# Replacements in a nanobody against a DUF2325 protein

The target is a DUF2325 domain-containing protein from Myxococcota.

Target sequence: MRVGIVGGLDRSEQSYQRAVRAMGHELEHHTGYMRGHASLELERLVDRSDLVVIVTEVNSHGAVQTTRRLLRERSRPAVLVRKLGLSRLVALVEDHASALAAAPGR

Starting nanobody, numbered sequentially along the chain: QVQLQESGGGLVQPGGSLRLSCAASGFTISSHSMSWVRQAPEKGLEWVSTILKLDGTKYYKDSVKGRFTVSRDNAKNTLYLQMNSLKPEDAAQYYCARIRPGKRASGRGGIDLRGQGTQVTVSS

A model of the two together, with the target as the first chain:
């Protein structure tokens, strides 16, 4: 599973990546800082990710709104958290991966 | 004792609506991810929708997106499936299912509890 995080502290990225990789998954992080091509970067993150987590306490209003719009256009859920610590991240990744794996193929 | 009890099925015309209920007893419904699955006579068990435990994130099979809504009422310890714009291909025995939490490393989940089901019939 590929996890995209929008927002949160830039210095948290390495710890997020180590935790998610230890679970056998991949992580991409966008700080939420909006620059000239930020909307394209967010669109690519959304399209590459199976799970997108939006951290609202440390983010920009523009990044939160853009990411939510991109997910809505794709009929995908937006997972918003105020703060994203390592234990919350691990719990979210485990829940989403486990629940999707429990949906038998039919 | 731990159990799930589905209700609310019945006969409906194409385009009609039904609301399925799933009453949980012996455990707190919000402590587990919960799913709706269905089985038609010529098909195996088919996943329909999942609501995740703590954050309530919802996933849907593509063919039911926009028509079905999963929800839960933690005070009543009950899971719901609102089904709108029903089609003949939606006819099946519907079950609610409790999802076993994955292990620490692998995250593999599965159904560890299922009710007896409720029948949904769509006349054509």
């Amino acid at each position: 599973m590929r996890v995209g995080i929008v927002g949160g502290l830039d210095r948290s990225e390495q710890s997020y990546q180590r935790a998610v990789r230890a679970m056998g998954h991949e992580l991409e992080h966008h700080t939420g800082y909006m620059r000239g091509h930020a909307s394209l970067e967010l669109e690519r993150l959304v399209d590459r990710s199976d799970l997108v987590v939006i951290v609202t306490e440390v983010n920009s209003h523009g990044a939160v709104q853009t990411t939510r719009r991109l997910l809505r256009e794709r009929s995908r859920p937006a997972v918003l958290v105020r703060k994203l610590g390592l234990s919350r991240l691990v719990a979210l990744v485990e829940d989403h991966a486990s629940a999707l794996a429990a949906a038998p193929g039919r | 004792q731990v159990q799930l009890q589905e209700s609310g099925g019945g006969l409906v015309q194409p385009g009609g609506s039904l609301r399925l209920s799933c009453a949980a007893s012996g455990f707190t419904i919000s402590s587990h991810s919960m799913s709706w699955v269905r089985q038609a006579p010529e098909k195996g068990l088919e996943w329909v929708s999942t609501i995740l435990k703590l954050d309530g994130t919802k996933y849907y099979k593509d063919s039911v997106k926009g028509r079905f809504t999963v929800s839960r009422d933690n005070a009543k310890n009950t899971l719901y499936l609102q089904m709108n714009s029903l089609k003949p291909e939606d006819a099946a025995q519907y079950y609610c299912a409790r999802i076993r939490p994955g292990k620490r490393a692998s995250g593999r989940g599965g159904i560890d509890l299922r009710g007896q089901g409720t029948q949904v019939t769509v006349s054509s």

All the structures and binding outcomes that follow are computed predictions, not measurements.

## S33R/K53S

Q: Does S33R/K53S disrupt the binder's association with the target?

A: Yes, association is predicted to suffer. In the starting binder, Ser33 in CDR1 has no steady target contact, while Lys53 in CDR2 forms a salt bridge with target Asp95. The variant cannot be placed reliably on the target. Losing the charge pair is a plausible cause, but so is the bulky new arginine. We keep the starting design.

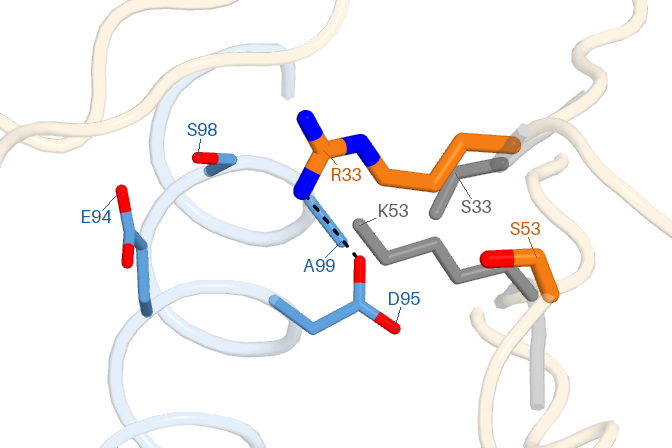
S33R/K53S near target Glu94, Asp95, Ser98 and Ala99, with old side chains in gray, new ones in orange and target residues in blue. Each close-up shows one of several predicted models, with close polar atoms joined by dashes; the discussion ignores those that don't recur across predictions.

## S33N/G102I

Q: What is your verdict on S33N/G102I: tighter, looser or the same binding?

A: Much tighter, by prediction. Binder Asn33 hydrogen-bonds to the backbone of target Asp95, a contact the shorter serine lacks. In CDR3, Ile102 keeps glycine's backbone hydrogen bond to target Ser98 and adds packing against that residue. Elsewhere, binder Trp47 meets target Arg106, and binder Arg104 and Ala105 bond to the backbone of target Ala22 and Met23, respectively. Either replacement could drive the gain, and both are carried forward.

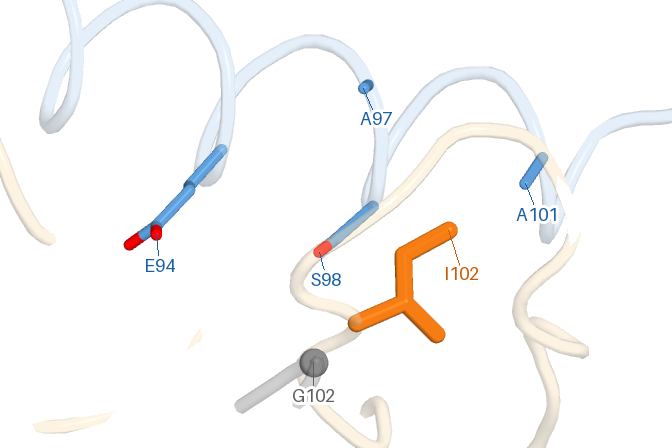
G102I beside target Glu94, Ala97, Ser98 and Ala101.

## I102T

Q: Does the I102T variant bind less well than the best design so far?

A: Yes, it is predicted to bind less well. Binder Thr102 retains the backbone hydrogen bond to target Ser98 but loses isoleucine's packing there, and binder Arg104 lets go of target Ala22. Some new packing appears elsewhere, yet the smaller side chain seems to cover this spot on the target helix too poorly. Ile102 stays.

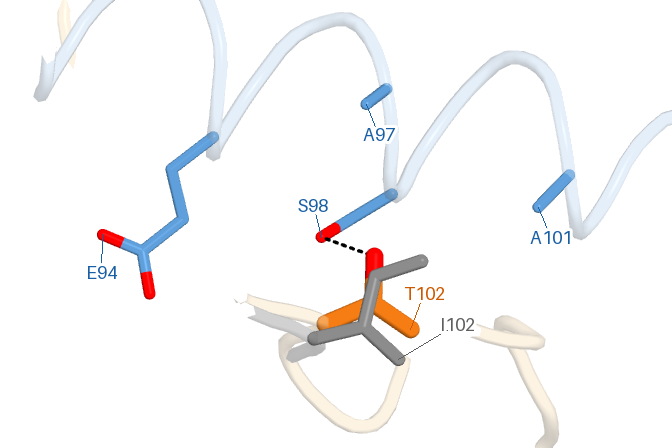
I102T with target Ser98 and nearby Ala97 and Ala101.

## P101H/I102K

Q: Which binds more tightly, the P101H/I102K variant or the best design so far?

A: The best design so far does, in the model. In CDR3, Pro101 only grazes target Ser98, whereas His101 rests against target Glu94. Binder Lys102, however, gives up both the bond and the packing with Ser98 and merely brushes Glu94. That loss may outweigh the histidine's contact, though removing proline could also loosen the loop.

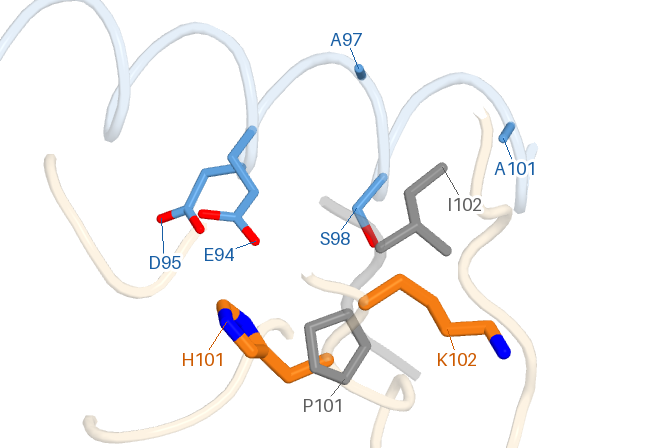
P101H/I102K near target Glu94, Asp95 and Ser98.

## L52V

Q: Does L52V make the binder less effective at binding the target?

A: No, it is predicted to be more effective. Leu52 in CDR2 lies against target Asp95, His96 and Ala99, and valine keeps only Asp95 and His96. The contacts alone do not explain the gain; perhaps the shorter side chain fits more comfortably against the helix. Val52 is carried forward.

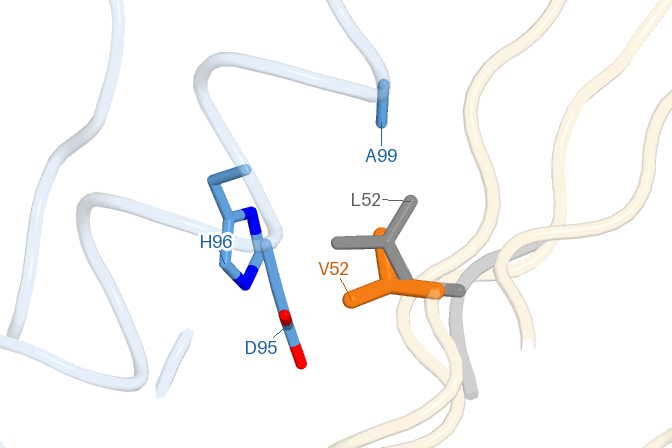
L52V beside target Asp95, His96 and Ala99.

## R108M/G110K

Q: With R108M/G110K, is binding tightened or loosened?

A: Loosened, by the look of the prediction. Neither CDR3 position has a steady target contact before or after, so contacts offer no explanation. One possibility is that the loop depends on backbone angles that glycine adopts more easily than lysine. Neither replacement is kept.

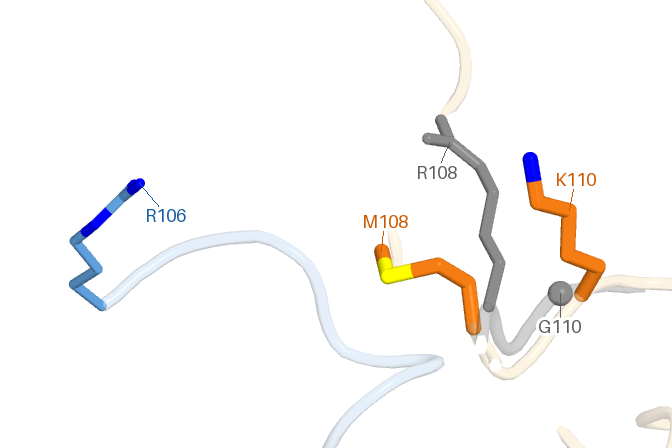
R108M/G110K shown with target Arg106.

## N33K/G109E

Q: Is association with the target disrupted by N33K/G109E?

A: Yes, and the predicted loss is large. Where binder Asn33 bonds to the backbone of target Asp95, Lys33 reaches the backbones of Glu94, Asp95 and Ala97. In CDR3, Glu109 adds a hydrogen bond to target Ser98 that glycine lacks. But the binder shifts: its Lys53 loses the salt bridge and packing with Asp95, gaining a backbone bond instead, and its Lys65 loses a bond to target Ser75. New hydrogen bonds apparently cannot repay the cost of that rearrangement.

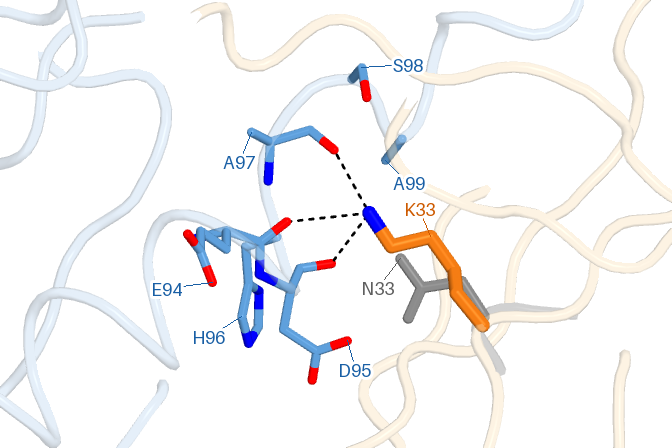
N33K beside the target stretch from Glu94 to Ala99.

## T57W/A105L

Q: Give a verdict on T57W/A105L: tighter, looser or the same?

A: Far looser, as computed. In CDR2, Trp57 keeps threonine's contacts with target Pro77 and His96 and extends to Arg76. In CDR3, Ala105 makes a backbone-to-backbone hydrogen bond with target Met23 and nestles against Gly24 and His25, all of which Leu105 loses. Such a close approach may need a small side chain, although the large tryptophan could share the blame.

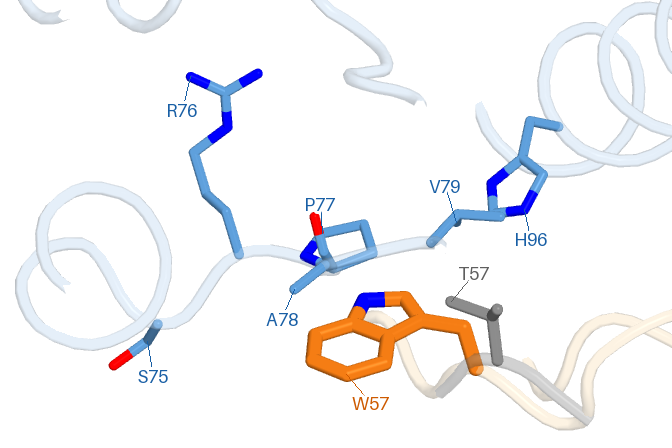
T57W near target Arg76, Pro77 and His96.

## I111V

Q: Does I111V leave the nanobody binding less well than the best design so far?

A: No, it is expected to bind about as well. Neither isoleucine nor valine at this CDR3 position holds a contact with the target, so trimming a methyl group plausibly matters little. With no gain, Ile111 stays.

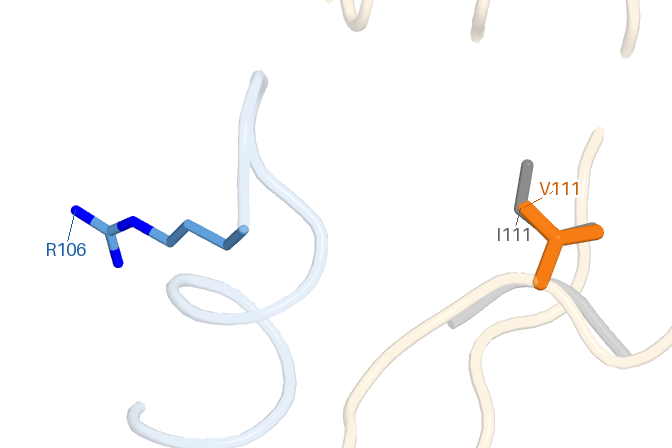
I111V shown with target Arg106.

## L54M/K103R

Q: Compare L54M/K103R with the best design so far: which binds more tightly?

A: Neither; their predictions look equivalent. In CDR2, Met54 preserves leucine's packing with target Ala91, Leu92 and Asp95 and its backbone bond to Asp95, and also reaches Arg88. In CDR3, Arg103 trades lysine's salt bridge with target Glu94 for glancing contacts, and neighboring Arg104 loses its bond to target Ala22. These effects may cancel, or each may be small. The pair is not kept.

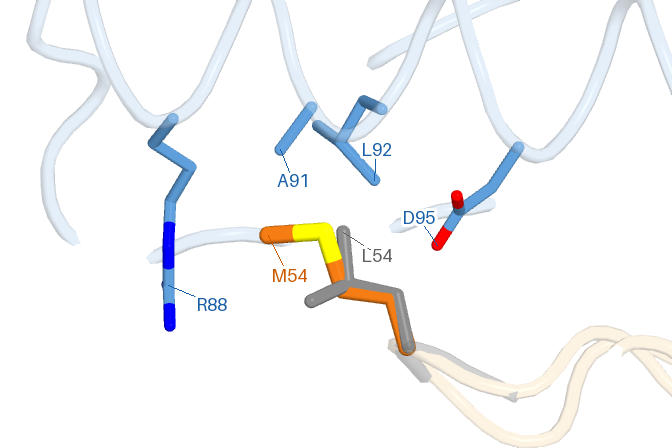
L54M beside target Arg88, Ala91, Leu92 and Asp95.

## K53Y/R100T

Q: Does K53Y/R100T render the binder less effective?

A: Yes, far less effective in the prediction, which finds no trustworthy arrangement of the complex. Binder Arg100 in CDR3 only skims target Ser98, whereas binder Lys53 both packs and pairs its charge with target Asp95. Tyrosine cannot form that salt bridge, which makes it the likelier culprit. This echoes S33R/K53S, though neither variant isolates position 53.

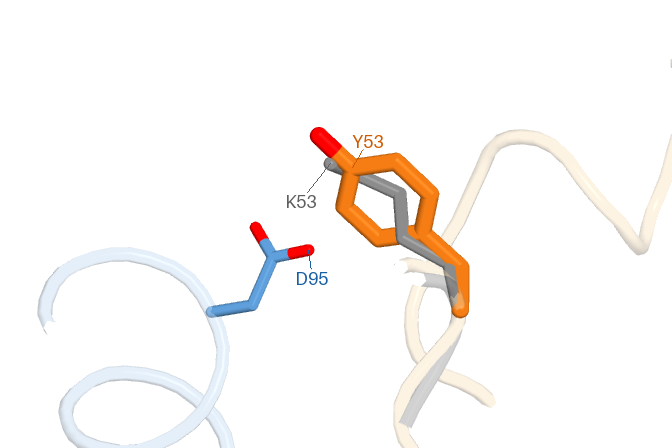
K53Y near target Asp95, with the variant laid onto the earlier design's pose.

## I102N

Q: Does I102N tighten or loosen binding?

A: Seemingly neither, going by the model. Binder Asn102 still packs against target Ser98, and although it loses isoleucine's backbone bond to that residue, binder Arg100 now supplies one. The links from binder Lys103 to target Glu94 and from binder Arg104 to target Ala22 disappear. Set beside I102T, this suggests that covering Ser98 matters more than being hydrophobic. We stay with Ile102.

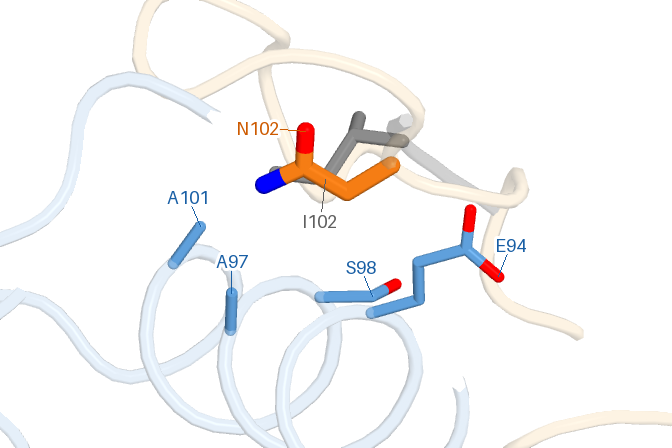
I102N beside target Glu94, Ala97, Ser98 and Ala101.

## Y59F

Q: Does Y59F disrupt association with the target?

A: Yes, predicted association is severely disrupted. Tyr59 in CDR2 lies against target Pro77, His96, Ala99 and Leu100 and hydrogen-bonds to His96. Phenylalanine lacks only the hydroxyl, yet it loses that bond along with the Ala99 and Leu100 contacts. Binder Thr50 also parts from target Ala99, and binder Lys103 from target Glu94. The hydroxyl probably holds the ring in a position that supports the surrounding interface.

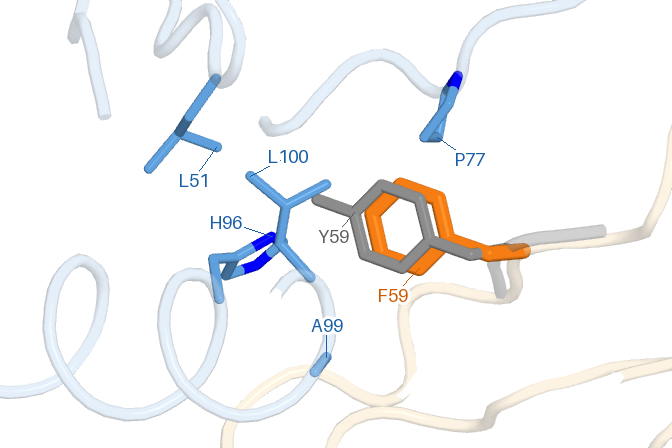
Y59F among target Leu51, Pro77, His96, Ala99 and Leu100.

## L54R/I99V

Q: How would you call L54R/I99V: tighter, looser or the same?

A: Tighter, according to the model. Binder Arg54 keeps leucine's contact with target Ala91, gives up Leu92, and exchanges the packing and backbone bond at Asp95 for a salt bridge. In CDR3, Ile99 hardly reaches target Ser98, while Val99 settles against target Ala102. Binder Lys103 loses its salt bridge with target Glu94. A second positive charge beside Asp95 is an attractive explanation, but the valine may contribute too. Both replacements are carried forward.

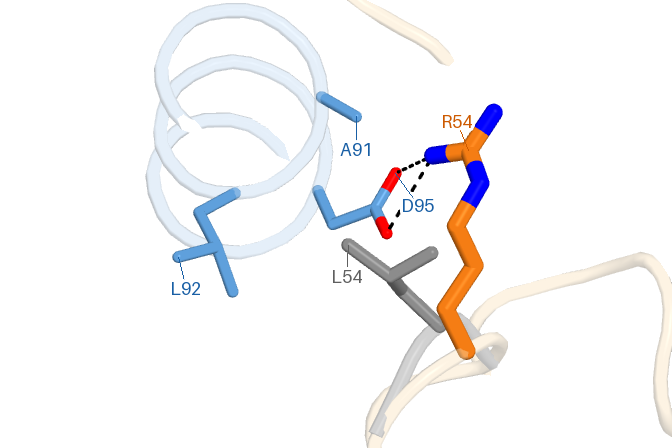
L54R beside target Ala91, Leu92 and Asp95.

## I102L

Q: Does the I102L variant bind less well than the best design so far?

A: No, predicted binding is about equal. Like isoleucine, binder Leu102 packs against target Ser98 and bonds to it through the backbone. The two side chains are the same size, and their different branching appears unimportant here. Ile102 remains.

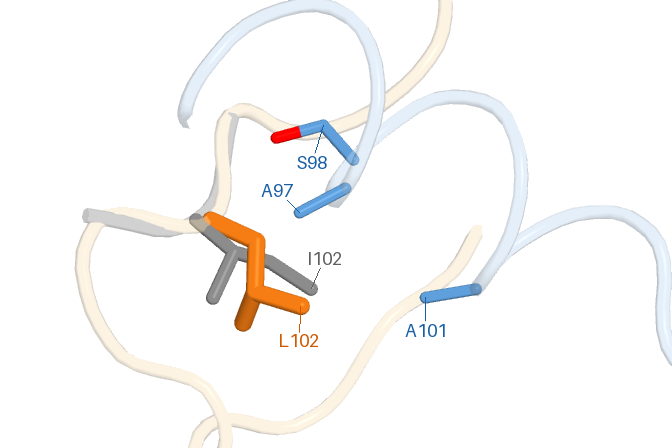
I102L beside target Ala97, Ser98 and Ala101.

## Y59E

Q: Between Y59E and the best design so far, which holds the target more tightly?

A: The best design so far, by a wide predicted margin. Binder Tyr59 packs against target Pro77, His96 and Leu100 and bonds to His96; with glutamate, no dependable binding geometry emerges. Glutamate can accept hydrogen bonds, but it has no ring and would bring charge to a largely nonpolar patch. Together with Y59F, this suggests that the site needs both ring and hydroxyl.

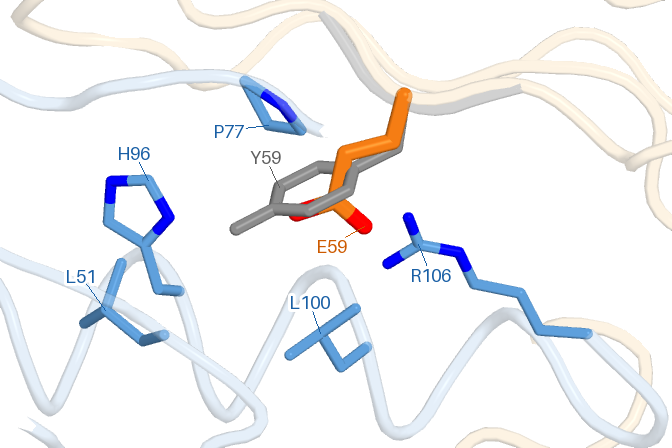
Y59E laid onto the earlier design's pose, near target Pro77, His96 and Leu100.

## K58E/R104K

Q: Is the binder less effective with K58E/R104K?

A: No, it is computed to be about equally effective. Position 58 in CDR2 has only a faint contact with target Pro77, whichever charge it carries. In CDR3, Arg104's hydrogen bond to the backbone of target Ala22 gives way to packing between Lys104 and target Met23. Both positions seem tolerant of these replacements, but neither replacement is adopted.

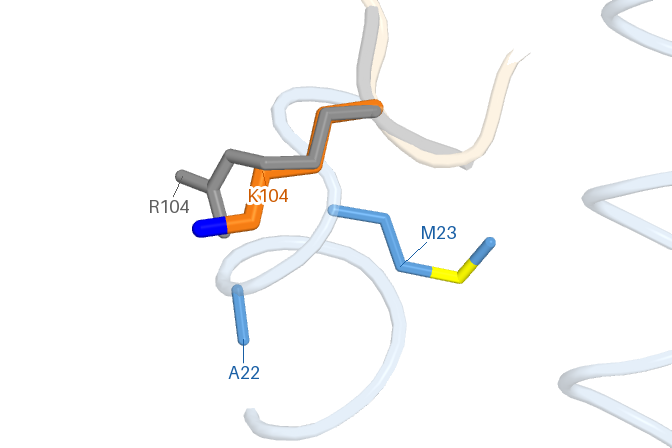
R104K beside target Ala22 and Met23.

## N33H/I102R

Q: With N33H/I102R, is the hold on the target tightened or loosened?

A: Loosened, the prediction suggests. Binder His33 keeps asparagine's bond to the backbone of target Asp95, adds one to Ser98, and packs against Asp95, Ser98 and Ala99. Binder Arg102, however, loses isoleucine's hold on Ser98 and finds no steady partner. Binder Ala105 also releases target Met23 and Gly24, and binder Thr50 leaves target Ala99. The CDR3 losses may dominate, but we cannot judge the histidine separately.

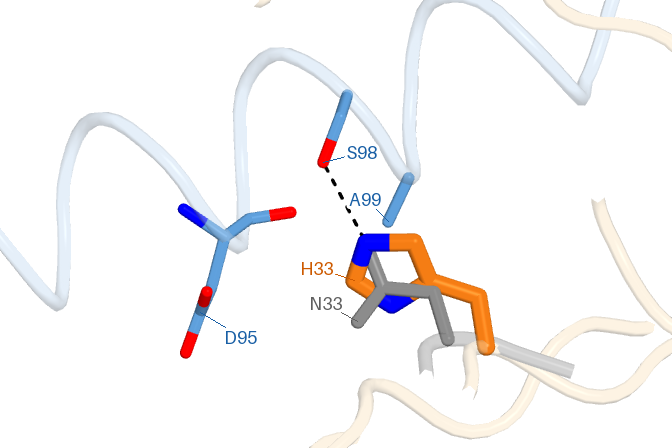
N33H beside target Asp95, Ser98 and Ala99.

## K53R

Q: Does K53R disrupt the binder's association with the target?

A: No, predicted association is essentially unaffected. Binder Arg53 reproduces lysine's packing and salt bridge with target Asp95. This supports the idea that positive charge is what counts here, since the variants with neutral serine or tyrosine fare worse. Lys53 is retained.

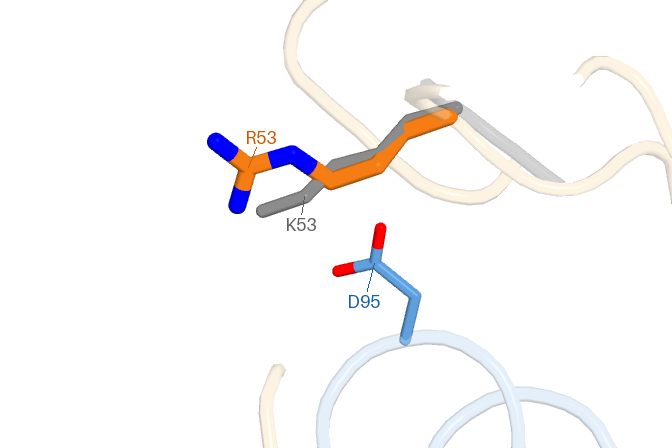
K53R beside target Asp95.

## The best design and what this target wants

The best design overall carries S33N/L52V/L54R/I99V/G102I. It is predicted to bind far better than the start, and its interface is modelled with confidence.

Final sequence: QVQLQESGGGLVQPGGSLRLSCAASGFTISSHNMSWVRQAPEKGLEWVSTIVKRDGTKYYKDSVKGRFTVSRDNAKNTLYLQMNSLKPEDAAQYYCARVRPIKRASGRGGIDLRGQGTQVTVSS

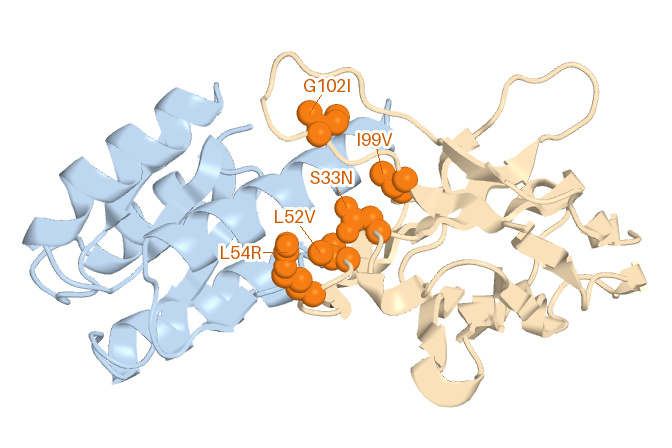
The whole final complex, with the target in pale blue, the binder in pale orange and side chains that differ from the start as orange spheres.

The predictions favor a binder whose CDR2 grips the target helix around Asp95 and His96. The clearest preference is tyrosine at binder position 59, which supplies both ring packing and a hydrogen bond to target His96. Target Asp95 is best met by lysine or arginine at binder position 53 and a compact valine at 52. Binder Arg54 and Asn33 engage it too, though each is favored only as part of a pair of replacements.

In CDR3, the predictions favor a medium-sized residue at 102 that packs against target Ser98, with isoleucine, leucine and asparagine all serving. The favored design also has binder Val99 against target Ala102 and a small Ala105 close to the backbone of target Met23.

The predictions argue against removing the hydroxyl or ring of binder Tyr59 and against threonine at 102. Less certainly, because the evidence comes from paired replacements, they disfavor a neutral residue at 53, long positive side chains at 33 or 102, and added bulk at 57 or 105. Above all, they favor preserving the established contacts over adding new ones at their expense.